Nanobody mutations against a MerR family regulatory protein

The target, a MerR family regulatory protein from Pseudonocardia (possibly one domain of it): MTERPLLTASELAKATGLSVRTIQRYRSMGKLTPETVTPGGQARYNFDKAKRELDALAREARERHGG

The starting binder, a nanobody: QVQLQESGGGLVQAGGSLRLSCAASGNVTGIDYMGWYRQAPGKEREFVASILGGIIIDYADSVKGRFTISRDNAKNTVYLQMNSLKPEDTAVYYCAVGEFDPRRGGFDLTYWGQGTQVTVSS

This is the structural model for those sequences.
């Protein structure tokens, strides 16, 4: 089985250039979807999936203000 | 309150290059979305490029491959490198900053710069 490293919120924030607070806010609003949640309730993210979800957020702003 | 200052516009020959800058100041905490829009005389404002965080990047089809957006998070500054410029790129270029609206779950472009003129002569 190929290992696919999942990211914590902090690791995703660093990789995307967003703050941890922003990552957690987007999760709470359903705009970022964790791949899994640990028994302690901590989100873990697949980078490629999270990137696609963030791309969708950026496209929404584009469509509202410059279509 | 966020203030945006564009710079780097000017007159350039077709095929040339320009680099635009937009520096954000004021309450810049939590600024995630920055973008470039442009408006030519007699036309509606149109999207050029955007960056969310450091790597979530989008371009209008008409500039893809010629323009590159980047940002310096430490300076709260976004850049637009414009290569292979064409006369149809002539416009006033505006920097914009989006604030996340939790009720809508998306970004609203709340703050805009005054614009910088780019003129591409043939």
């Amino acid at each position: 089985m190929t290992e696919r490293p999942l990211l914590t919120a902090s690791e995703l924030a660093k990789a995307t250039g967003l703050s941890v607070r922003t990552i957690q806010r987007y999760r709470s609003m359903g705009k970022l979807t964790p791949e899994t949640v640990t028994p302690g309730g901590q989100a873990r993210y697949n980078f490629d999936k999270a990137k696609r979800e963030l791309d969708a957020l950026a496209r929404e702003a584009r469509e509202r203000h410059g279509g | 309150q966020v203030q945006l200052q564009e710079s780097g516009g000017g007159l350039v020959q077709a095929g040339g290059s320009l680099r635009l800058s937009c520096a954000a100041s004021g309450n810049v905490t939590g600024i995630d979305y920055m973008g470039w829009y442009r408006q030519a005389p007699g036309k509606e404002r149109e999207f050029v490029a955007s960056i969310l965080g450091g790597i979530i990047i989008d371009y209008a089809d008409s500039v893809k491959g010629r323009f590159t957006i980047s940002r310096d998070n430490a300076k709260n500054t976004v850049y637009l490198q414009m290569n292979s410029l064409k006369p149809e790129d002539t416009a006033v270029y505006y920097c914009a900053v989006g604030e996340f609206d939790p009720r809508r779950g998306g970004f609203d472009l709340t703050y805009w710069g005054q614009g910088t003129q780019v003129t591409v002569s043939s």

Residues are numbered sequentially along each chain, not by an antibody scheme. Every structure and outcome here reflects a computational prediction of the interface, not a laboratory measurement.

The site spans two stretches of the target, roughly T16 to K31 and F47 to G66, each mixing helix and loop. In the starting binder, CDR1 touches target L18, T22, A58 and A61, while CDR2 lies against target T16 and the helix carrying L54 and R62. CDR3 reaches target Y26, M29 and the tail around R64 and H65, a tail that the nanobody's framework also touches. The starting design is the first running best.

1. F107L changes a CDR3 phenylalanine that rests on target Y26 and hydrogen-bonds through its backbone to target R64. The mutant ranks higher and becomes the running best. The leucine lies against target L57 and A61 instead, and binder D108 trades its salt bridge with target R64 for a hydrogen bond to target H65. In this background, leucine seems to suit that small hydrophobic patch.

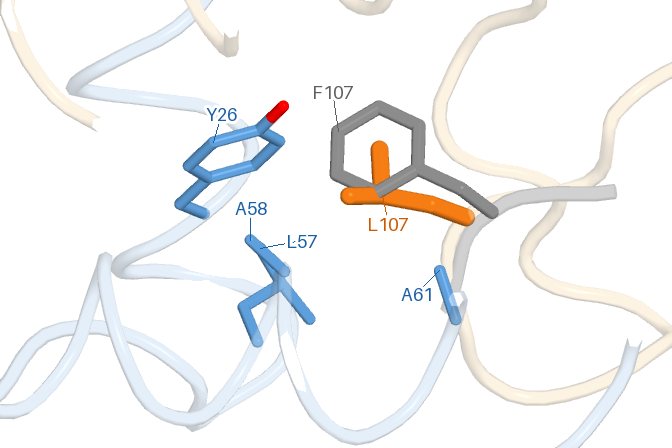
F107L with target Y26, L57, A58 and A61, showing the old side chain in gray, the new one in orange and target residues in blue. Only one of the repeated predictions is pictured each time, with dashes for its possible hydrogen bonds; the text follows the consensus of the predictions, so the two can differ.

2. I56R replaces a CDR2 isoleucine that contacts target K51, L54 and D55. Binding is predicted to be weaker, so isoleucine stays. The arginine forms a salt bridge with target D55 but sits near the positive charge of target R59. The binder shifts, and its Y33 and Y37 lose packing contacts. The new ion pair probably cannot repay the repulsion and lost hydrophobic contact.

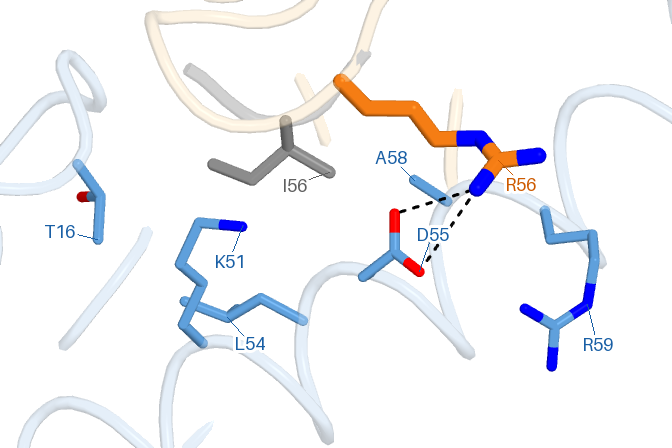
I56R among target K51, L54, D55, A58 and R59.

3. L109Y alters a CDR3 leucine that packs against target H65 and hydrogen-bonds to it through the backbone. This mutant ranks worse and is dropped. The tyrosine finds no lasting partner, and framework residues Y37 and F47 lose contacts with target H65 and G66, respectively. The larger ring may fit poorly where the target's tail meets the framework.

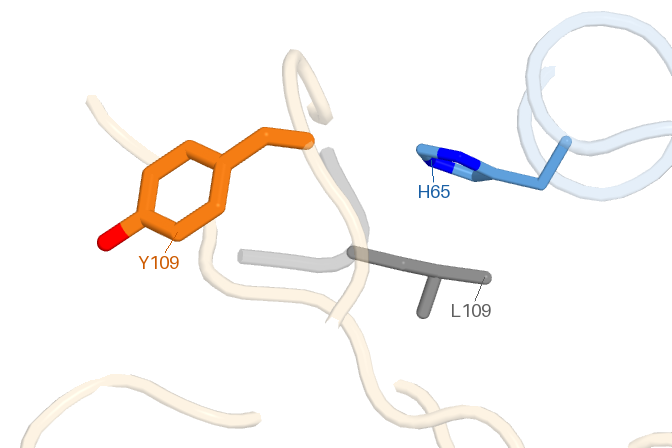
L109Y beside target H65.

4. L52S/Y59F changes two CDR2 residues: L52 touches target L18, and the Y59 backbone hydrogen-bonds to target R62. The pair ranks far lower, and neither mutation is kept. Phenylalanine preserves the backbone bond, whereas serine only grazes target T16 and L18. Lost hydrophobic bulk at position 52 is the likelier cause, although the two mutations are not tested separately.

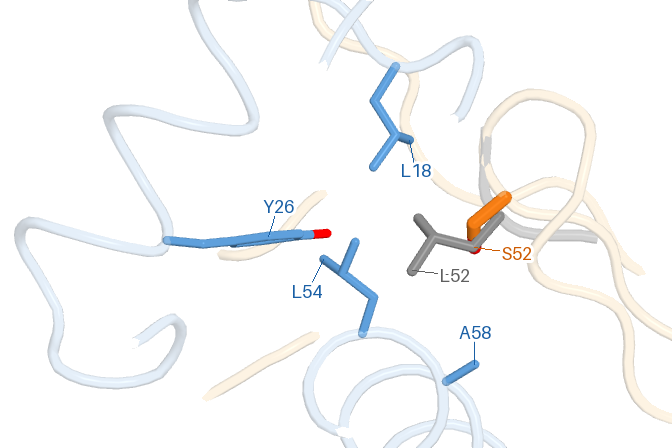
L52S with target L18, Y26, L54 and A58.

5. R104N replaces a CDR3 arginine that only brushes target R64. The result ranks lower, leaving the running best unchanged. Asparagine makes no persistent contact, and binder Y33, F47 and F100 each lose an interaction. Removing a positive charge near a target arginine might have been expected to help, and the local contacts do not explain the decline.

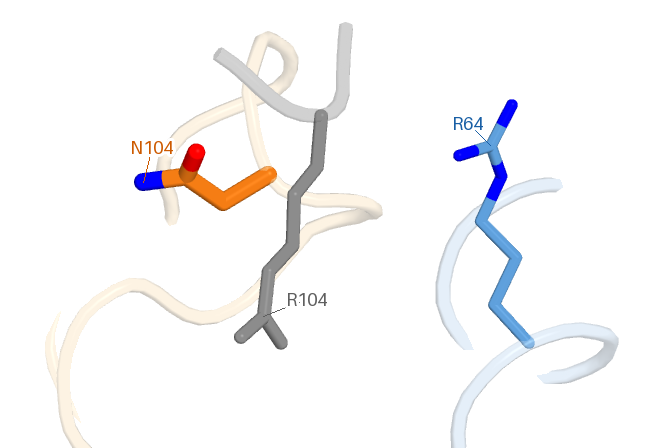
R104N beside target R64.

6. P102A/L107R alters CDR3, where P102 leans on target M29 and L107 on target L57 and A61. The mutant is predicted to bind more weakly and is set aside. Alanine scarcely reaches target R25 and arginine has no stable partner, although binder E99 gains salt bridges with target R21 and R25. Lost hydrophobic packing, a looser loop without proline, or both could be responsible.

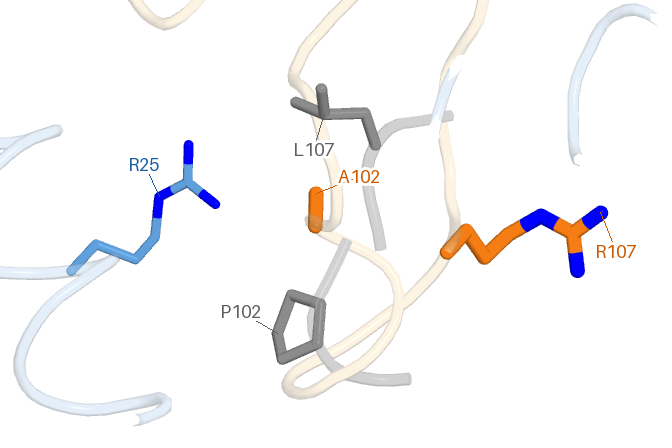
P102A/L107R near target R25, with the old binder laid onto the new pose.

7. Y33L/G53S changes a CDR1 tyrosine lying on target A58 and A61, and a CDR2 glycine that skims target T16, G17 and L18. The ranking is about the same, and neither mutation is carried forward. Serine hydrogen-bonds to the backbone of target T16 and contacts G17 and L18, while leucine hardly reaches the target alanines. A gain and a loss may be cancelling.

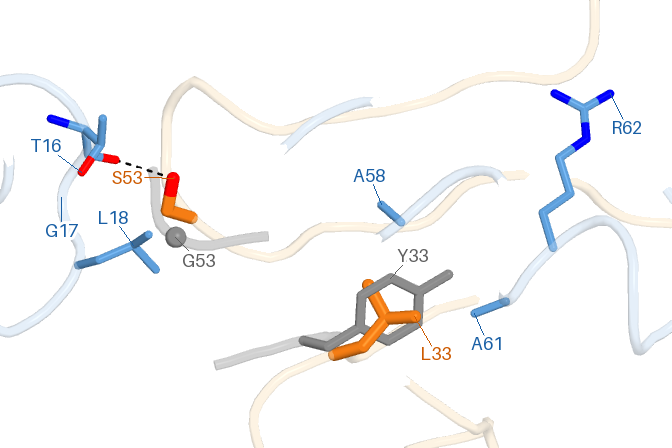
Y33L/G53S with target T16, G17, L18, A58, A61 and R62.

8. D32E/D108V replaces two aspartates. In CDR1, D32 touches target L18 and hydrogen-bonds to target T22; in CDR3, D108 hydrogen-bonds to target H65. This mutant is predicted to bind more tightly, and both mutations join F107L in the running best. Glutamate keeps the bond to target T22 and also packs against it, while valine makes only glancing contact with target R64. The longer reach at 32 or the removal of charge at 108 may help, but neither can be credited alone.

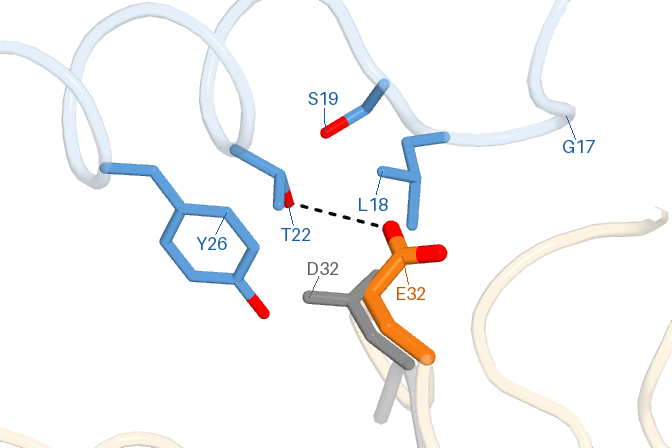
D32E with target G17, L18, S19, T22 and Y26.

9. L109N changes a leucine that, in the current running best, no longer has a steady target contact. The mutant ranks worse and is not adopted. Asparagine finds no partner either, and the binder shifts, with its Y33 leaving target A58 and A61 and its I56 leaving target T16. Despite some new contacts elsewhere, the cost seems to come indirectly from this repositioning.

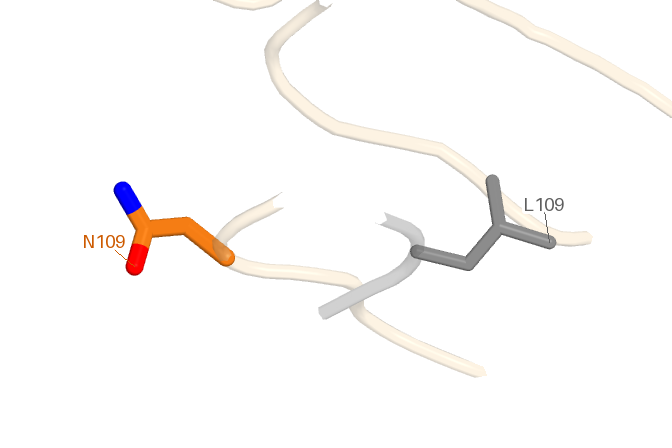
L109N, with the old binder laid onto the new pose and no target residue close enough to draw.

10. Y59E puts a negative charge at a CDR2 position whose backbone hydrogen-bonds to target R62. It ranks about level with the running best, which keeps tyrosine. The backbone bond survives and no other contact changes, suggesting that the tyrosine ring contributes little here.

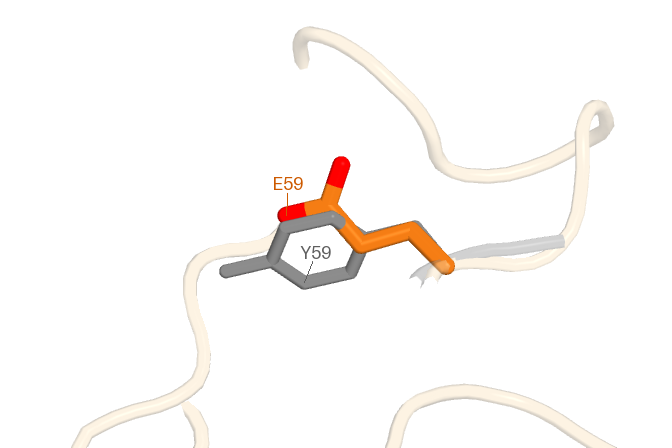
Y59E, with no target residue close enough to draw.

11. F100M replaces a CDR3 ring nestled against target Y26, M29, K31 and L57. Predicted binding is essentially unchanged, and phenylalanine is retained. Methionine covers much the same surface, touching target R25, Y26, M29 and L57. This patch appears to accept a large hydrophobic side chain whether or not it is aromatic.

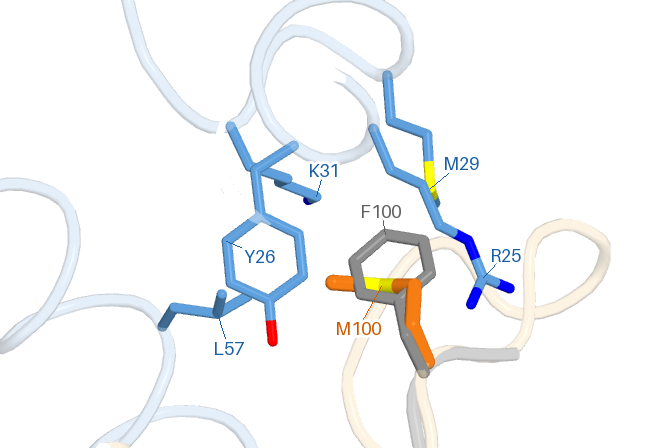
F100M among target R25, Y26, M29, K31 and L57.

12. L52T/G53R changes neighbours in CDR2: L52 sits against target L18 and A58, and G53 lightly touches target T16 through L18. The mutant ranks far worse and is discarded. No reliable binding pose emerges, so there are no new contacts to interpret. Threonine may supply too little hydrophobic surface, and arginine may be too large for the space beside the target loop.

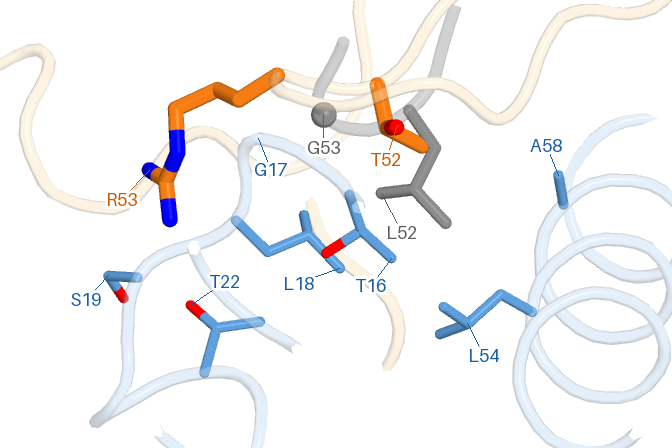
L52T/G53R laid onto the earlier design's pose, near target T16, G17, L18, L54 and A58.

13. G54L/L109H replaces a CDR2 glycine that shares a backbone hydrogen bond with target T16, along with the CDR3 leucine that lacks a regular partner. Weaker binding is predicted, so the running best stands. L54 of the binder keeps the backbone bond and touches target G17, while the histidine makes no lasting contact. The binder shifts, and its Y33 and I56 lose the same contacts as with L109N. That resemblance points toward position 109, without clearing G54L.

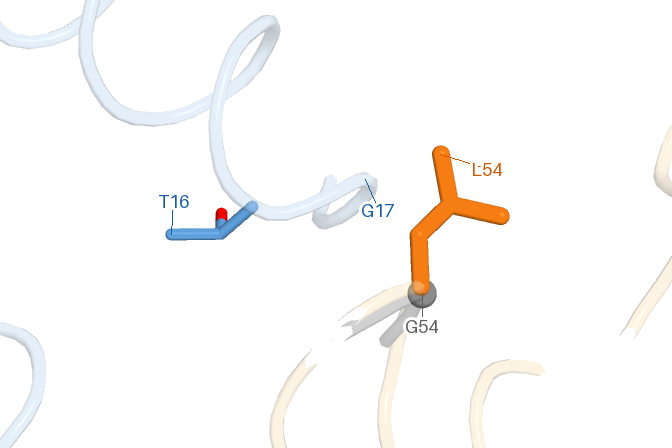
G54L beside target T16 and G17.

14. L52I swaps the leucine touching target L18 and A58 for its isomer. The mutant ranks lower, and leucine remains. Isoleucine keeps target A58 but loses target L18, and binder Y33 also comes away from A58. Because size and hydrophobicity hardly change, shape probably matters: branching nearer the backbone seems to leave the side chain unable to span both target residues.

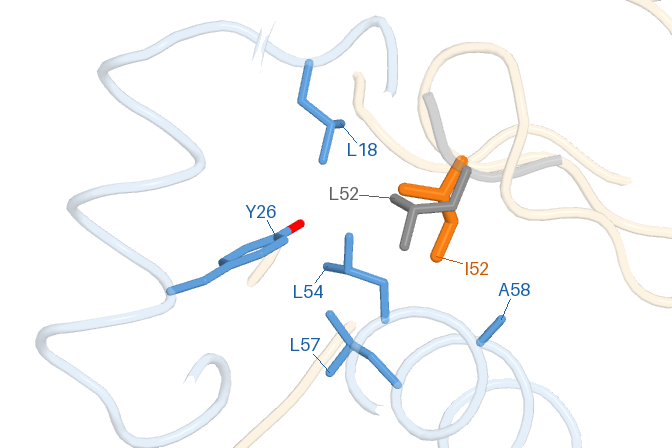
L52I with target L18, Y26, L54, L57 and A58.

15. L107F/L109N restores the original phenylalanine and revisits the asparagine. Beforehand, L107 contacts target L57 and A61, with a backbone hydrogen bond to target R64, and L109 has no steady partner. The combination ranks better and becomes the running best. F107 lies on target T22 and Y26 and keeps the backbone bond. N109 pairs its backbone with those of target R64 and G66, and both hydrogen-bonds to and packs against target H65. Binder E32 also gains hydrogen bonding to target S19. Since L109N alone ranks worse, and leucine is favored at 107 in the starting background, the effects appear to depend on context. Perhaps F107 arranges the loop so that N109 can engage the tail.

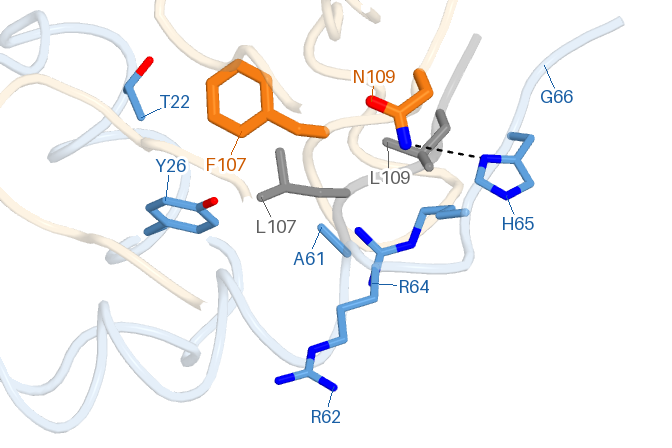
L107F/L109N with target T22, Y26, R64, H65 and G66.

16. Y59P/N109F changes the tyrosine whose backbone bonds to target R62 and the asparagine that engages target R64, H65 and G66. The mutant is predicted to bind far more weakly, and neither change is kept. Proline loses the bond to target R62. Phenylalanine rests on target A61, and its backbone now pairs with target R62 and R64, while binder E32 loses target S19. Proline's constrained backbone, which lacks an amide hydrogen, and the altered pairing with the tail are both plausible causes.

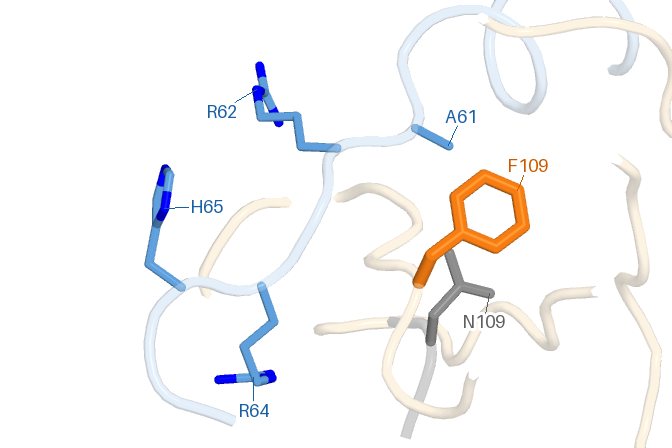
N109F with target A61, R62, R64 and H65.

The overall best is mutant 15, which ranks far higher than the starting design and has a confidently predicted interface. It carries D32E/D108V/L109N, with position 107 back at its original phenylalanine.

Its sequence: QVQLQESGGGLVQAGGSLRLSCAASGNVTGIEYMGWYRQAPGKEREFVASILGGIIIDYADSVKGRFTISRDNAKNTVYLQMNSLKPEDTAVYYCAVGEFDPRRGGFVNTYWGQGTQVTVSS

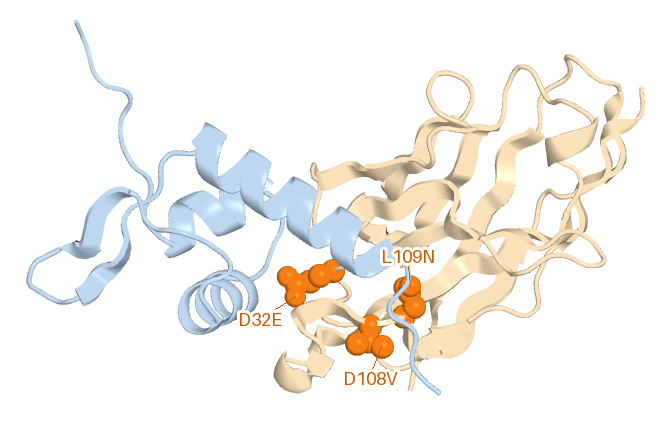
The whole final complex, with the target in pale blue, the binder in pale orange and the side chains that differ from the start as orange spheres.

Against this target, the predictions favor a closely fitted hydrophobic CDR2. Leucine at binder position 52 spans target L18 and A58, and every mutant that replaces it ranks lower, even with isoleucine. Binder I55 and I56 cover the neighbouring surface around target T16, K51 and L54. Polar contacts border this patch: binder D58 forms a salt bridge with target R62, and the backbones of binder G54 and Y59 bond to target T16 and R62, respectively. Position 59 accepts glutamate about as well as tyrosine.

In CDR3, the predictions favor a large hydrophobic residue at 100, either phenylalanine or methionine, against target Y26 and M29. They also favor a hydrophobic residue at 107, chosen together with 109. In the best combination, F107 rests on target T22 and Y26 while N109 hydrogen-bonds along the target's tail, which framework Y37 and W112 also touch. Glutamate at 32 in CDR1, reaching target S19 and T22, and valine at 108, against target R64 and H65, are supported only as a pair.

The predictions disfavor arginine at binder position 56, asparagine at 104 and, alongside L107, tyrosine or asparagine at 109. Small polar residues at 52, arginine at 53 or 107, leucine at 54, proline at 59, alanine at 102 and histidine or phenylalanine at 109 also call for caution, though each appears only with a second mutation.